# Reading a minibinder's interface with a Campylobacter antitoxin

The starting design is a 65-residue helical minibinder that lies against the antitoxin component of a Campylobacter toxin-antitoxin system.

Target: MFEKSSVERLKKISDKISSILNKCEDGVAQALADEDVLQPAIMMQFINIHALLKGLQESNDLQALAIFSKDEIRAINAIRNIASHEYERLNFELIEIAIKDYLPTLNQKITSALKPYRKGKSEG

Starting design: MKVTPDQRRRIREAFARLGPERRFQVLVTLLEQLAESPGLPPDDHAGKRAIDRRVEATIAEAEAD

The predicted pose of the binder on its target:
Amino acid sequence: MFEKSSVERLKKISDKISSILNKCEDGVAQALADEDVLQPAIMMQFINIHALLKGLQESNDLQALAIFSKDEIRAINAIRNIASHEYERLNFELIEIAIKDYLPTLNQKITSALKPYRKGKSEG
Amino acid sequence: MKVTPDQRRRIREAFARLGPERRFQVLVTLLEQLAESPGLPPDDHAGKRAIDRRVEATIAEAEAD
Repeated sequence: MFEKSSVERLKKISDKISSILNKCEDGVAQALADEDVLQPAIMMQFINIHALLKGLQESNDLQALAIFSKDEIRAINAIRNIASHEYERLNFELIEIAIKDYLPTLNQKITSALKPYRKGKSEG
Repeated sequence: MKVTPDQRRRIREAFARLGPERRFQVLVTLLEQLAESPGLPPDDHAGKRAIDRRVEATIAEAEAD
């Protein structure tokens, strides 16, 4: 059973993951190569995801936090630190792999965990 | 610091040698190492070599496990 504030944070995290995936719909490498628009927008969403995850951690809702593996939390933290500094210090190949191969699975875990909390719409 | 075409190829080849679950563990380790890579300047040739060697070493350790 998640706290209501945790449900709202998880919904926002999922929305931001979906935003990244939508920005990458024509190709993750292509999106990350667009230094003027898509790259900074994607990296800002990772910063936003980290802030939401940090808030979830500070709430100490252990059941909601259990959705995220330790490695996923570490990855989000690492990418946020990368995004808050000069992007050219980074290997965007690694970030491309994270978006392409792992972000959809994380989003599916979050949306699956949220299914019981979406009943208000179907009940109301 | 930008990844050279040769470095990009080596990273992809090294990841291909790992299984899917091991690949994510190594990816996270590499992301952390790059995010916390203290004192490596962007256009430093020694920095590029050090990052390349760190990637290869991390993957080699994962393969030995």

The binder's second helix lays Leu27, Leu30, Leu31 and Leu34 around the target's Leu94, while its Phe24 meets target Tyr102. Salt bridges join binder Arg8 to target Glu93 and binder Glu32 to target Arg74.

All structures and binding effects here are computed estimates, untested by experiment. Each mutant is compared with the working design, the best so far.

## 1. F24Y, L31R

Problem: Binder Phe24 rests against target Asp71, Glu72 and Tyr102, and Leu31 against target Ile79 and Leu94. What do a hydroxyl and a charge do here?

Solution: The pair is predicted to be strongly deleterious, with no reliable bound arrangement. Burying arginine among hydrophobic side chains is a likely cost.

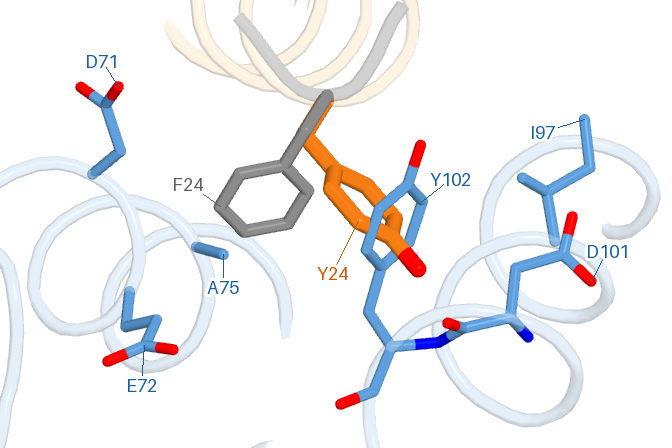
F24Y overlaid on the earlier pose near target Asp71, Glu72 and Tyr102, with the old side chain gray, the new orange and target residues blue. Dashes in these pictures mark polar contacts in a single prediction; the text counts only contacts that most of the models share.

## 2. L27I, L31A, A35V

Problem: Binder Leu27 contacts target Leu94, Ile97, Ala98 and Tyr102, Leu31 reaches target Ile79, and Ala35 meets target Ala78 and Ile82. Can their bulk be redistributed?

Solution: This is expected to hurt badly. The binder's placement becomes uncertain; alanine may leave a cavity, and beta-branched isoleucine and valine suit helices less well.

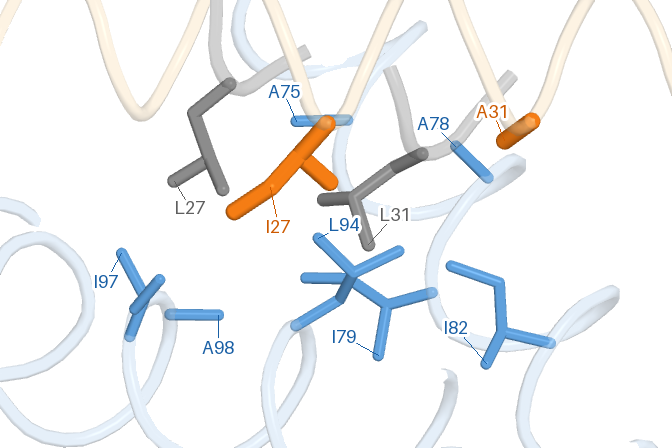
L27I and L31A near target Ile79, Leu94 and Ile97.

## 3. P20A, R23L, L31R

Problem: Binder Pro20 and Arg23 only graze target Tyr102. What if they change while arginine replaces the leucine facing target Ile79 and Leu94?

Solution: By the model, binding is far less likely, and no clear pose emerges. L31R, shared with mutant 1, is the main suspect, though it is not tested alone.

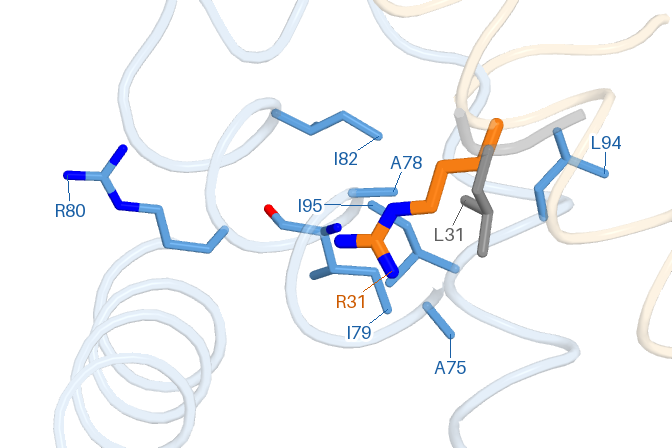
L31R overlaid on the earlier pose, near target Ile79 and Leu94.

## 4. R12K, E32W

Problem: Binder Arg12 brushes target Glu93, and Glu32 pairs with target Arg74. Can lysine and tryptophan stand in?

Solution: The changes are predicted to be deleterious. Their contacts are uncertain, but tryptophan cannot form the salt bridge, which may explain the loss.

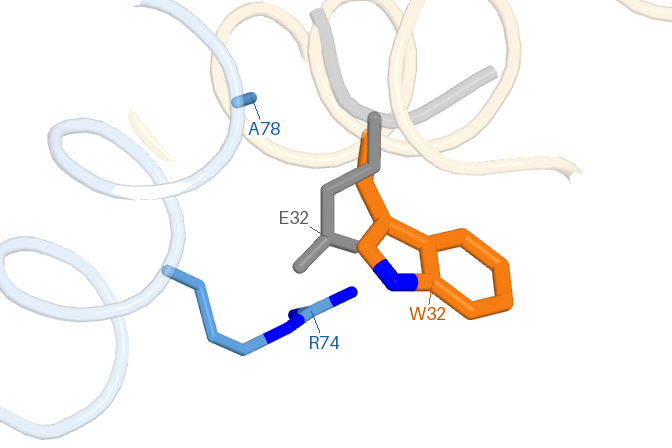
E32W beside target Arg74 and Ala78.

## 5. I11L, F15V, L34H

Problem: Binder Ile11 skims target Glu93 and Leu94, Phe15 covers target Ile97, and Leu34 meets target Asn91 and Leu94. How does reshaping this surface fare?

Solution: It is expected to hurt, and no dependable pose results. A smaller valine and a more polar histidine plausibly cover the hydrophobic patch less well.

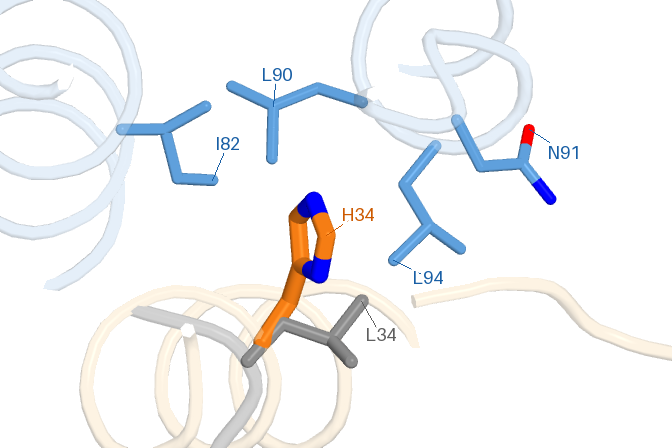
L34H among target Ile82, Leu90, Asn91 and Leu94.

## 6. R12H, F24M

Problem: Binder Arg12 has little contact with target Glu93, while Phe24 lies against target Asp71, Glu72 and Tyr102. What do histidine and methionine offer?

Solution: The predicted effect is neutral, so the starting design stays. His12 hydrogen-bonds to target Glu96 and touches Ile97 beside it. Met24 keeps phenylalanine's contacts, suggesting that an aromatic ring is dispensable.

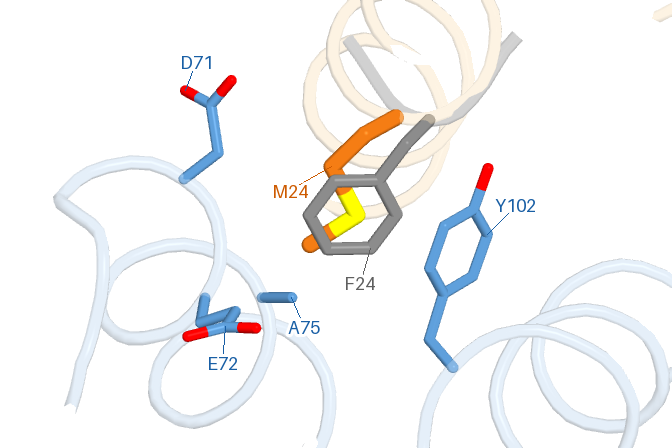
F24M beside target Asp71, Glu72 and Tyr102.

## 7. I11R, P20I, E32D

Problem: Binder Ile11 and Pro20 sit at the interface's fringe, while Glu32 pairs with target Arg74. What follows from changing both and shortening the acid?

Solution: This mutant is less likely to bind, by the model, and lacks a settled pose. Arginine near target Leu94 may be unwelcome, but the effects cannot be separated.

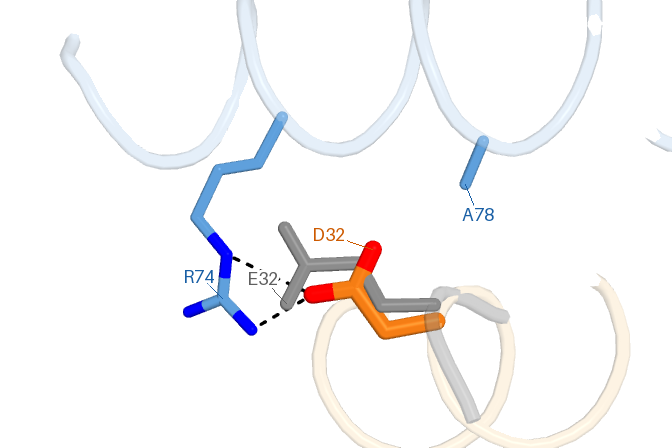
E32D near target Arg74 and Ala78.

## 8. F24V, V28H, L30F

Problem: Binder Phe24 meets target Tyr102, Val28 nestles against target Asp71, Arg74 and Ala75, and Leu30 touches target Leu94. Can the first shrink while the others grow?

Solution: The combination is predicted to be highly deleterious. With no trustworthy pose, crowding by the new rings is only a guess.

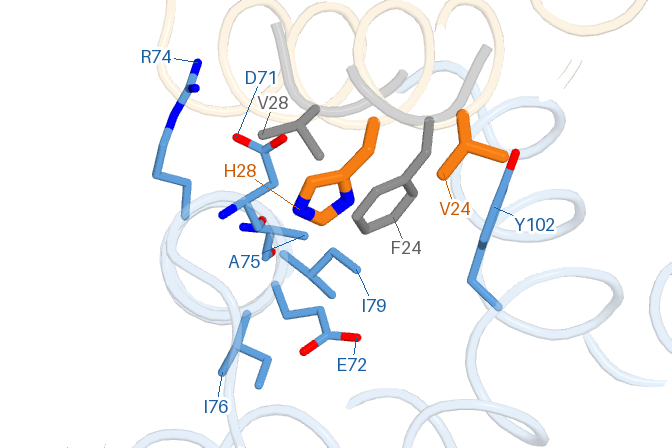
F24V and V28H overlaid on the earlier pose, near target Asp71, Arg74, Ala75 and Tyr102.

## 9. V3Q, F24Y, Q25R

Problem: Binder Val3 has no lasting contact, Phe24 sits by target Glu72 and Tyr102, and Gln25 grazes target Asp71. Does more polarity suit them?

Solution: The changes are expected to hurt. Arginine could in principle pair with target Asp71, but the pose is too uncertain to explain the result.

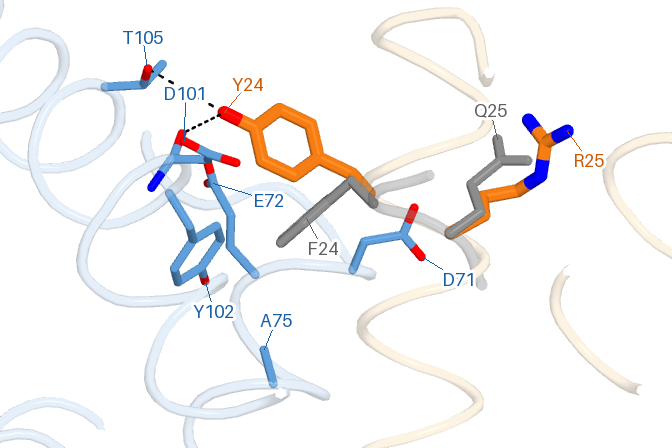
F24Y and Q25R near target Asp71, Glu72 and Tyr102.

## 10. V3Y, V28D

Problem: Binder Val3 lies in a loop without a steady partner, whereas Val28 contacts target Asp71, Arg74 and Ala75. How do tyrosine and aspartate fit?

Solution: Binding becomes much less likely, by the model, with no convincing placement. Asp28 would probably shed water and face repulsion from target Asp71.

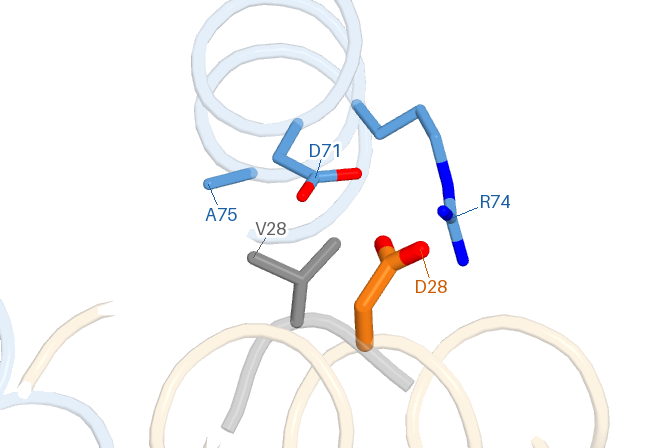
V28D overlaid on the earlier pose, beside target Asp71, Arg74 and Ala75.

## 11. R12D, F24Y

Problem: Binder Arg12 brushes target Glu93, and Phe24 has a backbone hydrogen bond with target Tyr102. What do a reversed charge and an added hydroxyl bring?

Solution: Together they are predicted to be deleterious. Asp12 finds no steady partner, and Tyr24 keeps the packing but loses the hydrogen bond. That loss may contribute, as may binder Arg8 approaching the like-charged target Lys100.

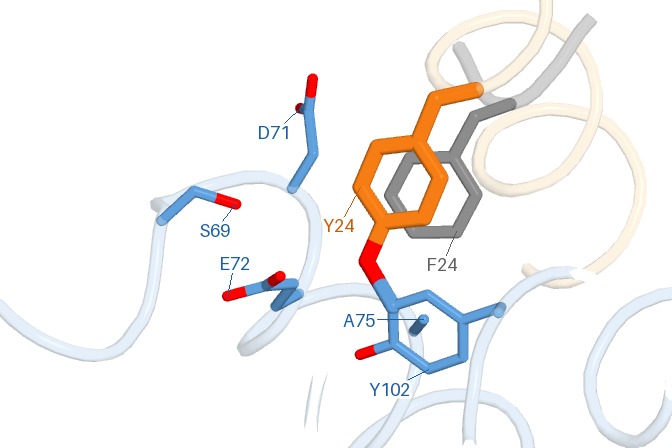
F24Y beside target Asp71, Glu72 and Tyr102.

## 12. R8K, F24A, L27V

Problem: Binder Arg8 pairs with target Glu93, while Phe24 and Leu27 both meet target Tyr102. Will smaller side chains serve?

Solution: Trimming them is expected to hurt, so the starting design remains the working design. The pose is unresolved, though lost hydrophobic contact is a reasonable explanation.

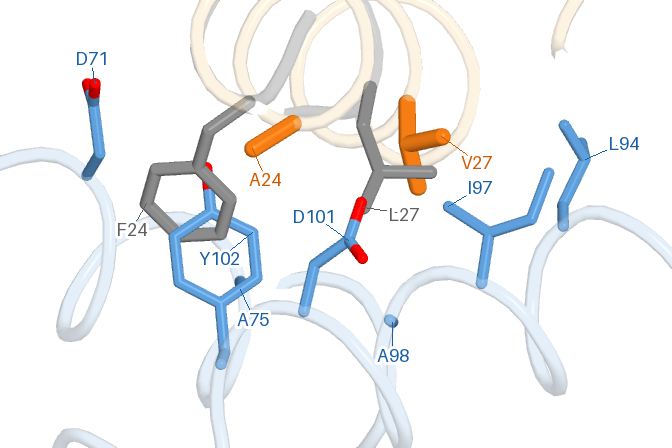
L27V and F24A near target Leu94, Ile97 and Tyr102.

## 13. F24L, P38L

Problem: Binder Phe24 contacts target Asp71, Glu72 and Tyr102, and Pro38 has no consistent partner. What does leucine do at both?

Solution: The pair is predicted to be strongly beneficial and becomes the working design. Leu24 keeps target Asp71 and Tyr102, including the backbone hydrogen bond, while Leu38 reaches target Ile82 and His85. Replacing proline probably extends the hydrophobic face and steadies the helix, though either change could contribute.

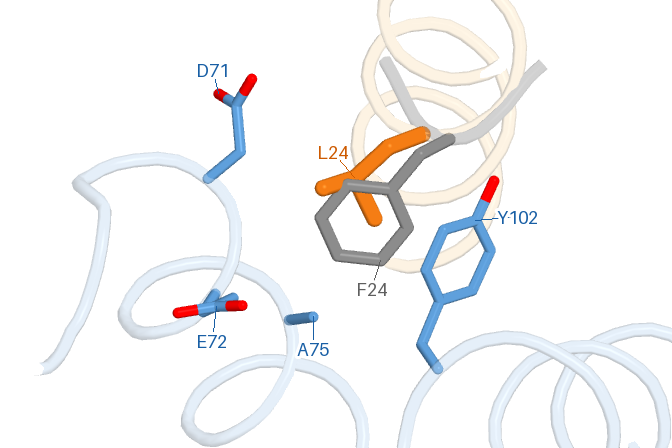
F24L beside target Asp71, Glu72 and Tyr102.

## 14. L24K, L27I, E32D

Problem: Binder Leu24 touches target Asp71 and Tyr102, Leu27 fits against target Ala98 and its neighbors, and Glu32 pairs with target Arg74. Is there room for a new charge and altered shapes?

Solution: By the model, this mutant is far less likely to bind. Asp32 keeps the salt bridge, but Lys24 trades target Asp71 for Asp101, and Ile27 loses target Ala98. Poorer packing seems to outweigh a new bridge from binder Arg23 to target Asp101.

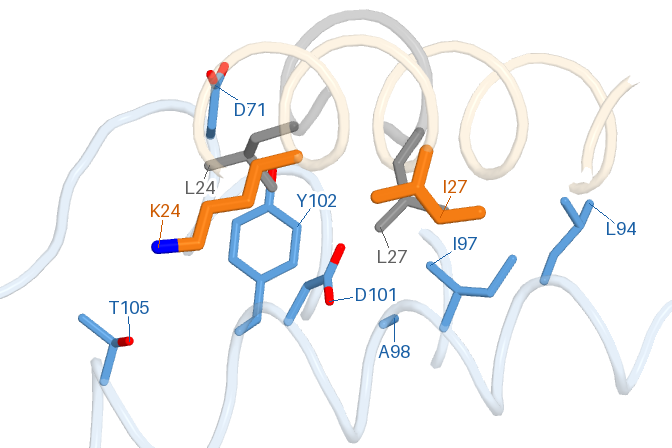
L27I and L24K near target Ala98, Asp101 and Tyr102.

## 15. L24T, L38A

Problem: Binder Leu24 spans target Asp71 and Tyr102, and Leu38 spans target Ile82 and His85. Does their length matter?

Solution: Shortening both is expected to hurt. Thr24 retains only target Asp71 and Ala38 only target His85, suggesting that the lost hydrophobic contacts are valuable.

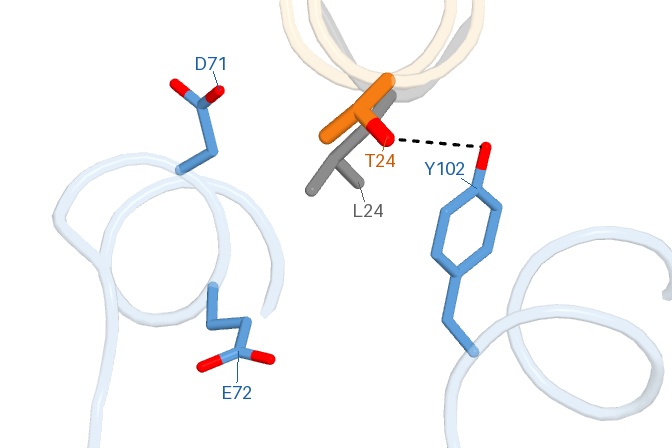
L24T near target Asp71, Glu72 and Tyr102.

## 16. K2A, L24H, L38K

Problem: Binder Lys2 has no stable contact, while Leu24 and Leu38 reach target Tyr102 and Ile82, respectively. What if the lysine shrinks and the leucines turn polar?

Solution: The predicted effect is severely deleterious. Ala2 just grazes target Leu90, His24 loses target Asp71, and Lys38 loses target Ile82. Polar side chains appear to be poor substitutes for these leucines.

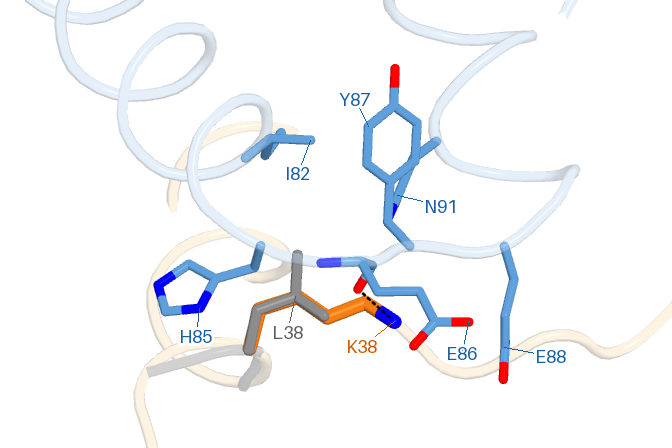
L38K near target Ile82, His85 and Glu88.

## 17. R12D, L34M, G39A

Problem: In the working design, Arg12 has no regular partner, Leu34 touches target Leu94, and Gly39 skims target His85. How do aspartate, methionine and alanine compare?

Solution: They are expected to help, and all are carried forward. Met34 spans target Ile82, Leu90 and Leu94, while Asp12 and Ala39 make only glancing contacts. Binder Met1 and Lys2 gain hydrogen bonds to the backbone of target Arg89 and Glu88. Methionine's reach and alanine's helix preference may both contribute.

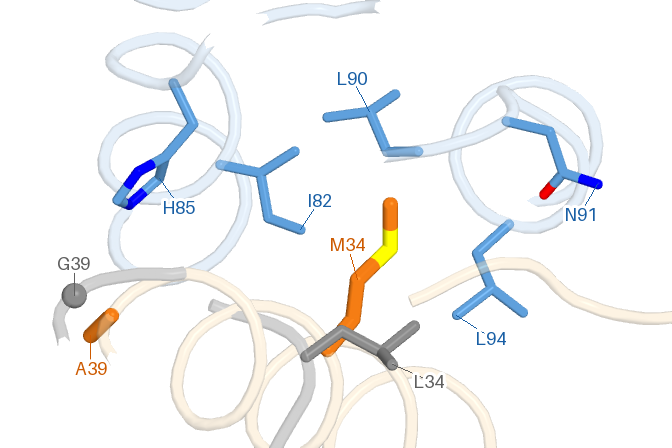
L34M and G39A near target Ile82, His85, Leu90 and Leu94.

## What this target wants

The best design overall is mutant 17, carrying R12D, F24L, L34M, P38L and G39A. Its interface is confidently modeled, and it is predicted to be far more likely to bind than the start.

Final design: MKVTPDQRRRIDEAFARLGPERRLQVLVTLLEQMAESLALPPDDHAGKRAIDRRVEATIAEAEAD

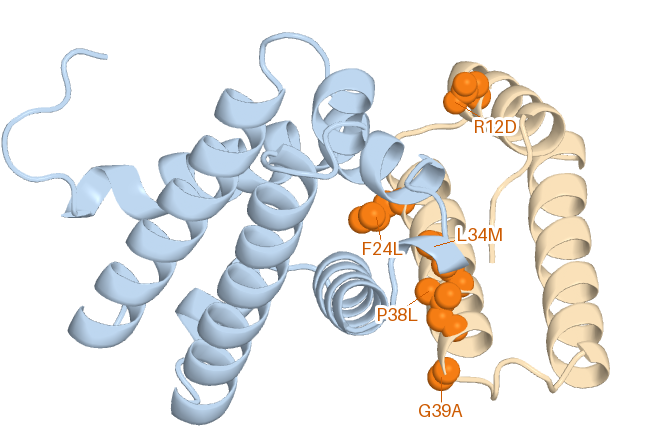
The final complex, with the target pale blue, the binder pale orange and side chains that differ from the start as orange spheres.

The predictions favor a long hydrophobic stripe on the binder's second helix. Leu27, Leu30 and Leu31 form its center around target Leu94, with compact Val28 against target Ala75. At one end, a medium-sized nonpolar residue such as Leu24 meets target Tyr102. At the other, Met34 and Leu38 cover target Ile82 and Leu90. Charges fit best at the edges, where binder Arg8 pairs with target Glu93 and Glu96, and binder Glu32 with target Arg74.

Because every mutant combines changes, single-position rules are inferences. Still, the predictions argue against charges at binder positions 28 and 31, beta-branching at 27, and small or polar side chains at 24 and 38.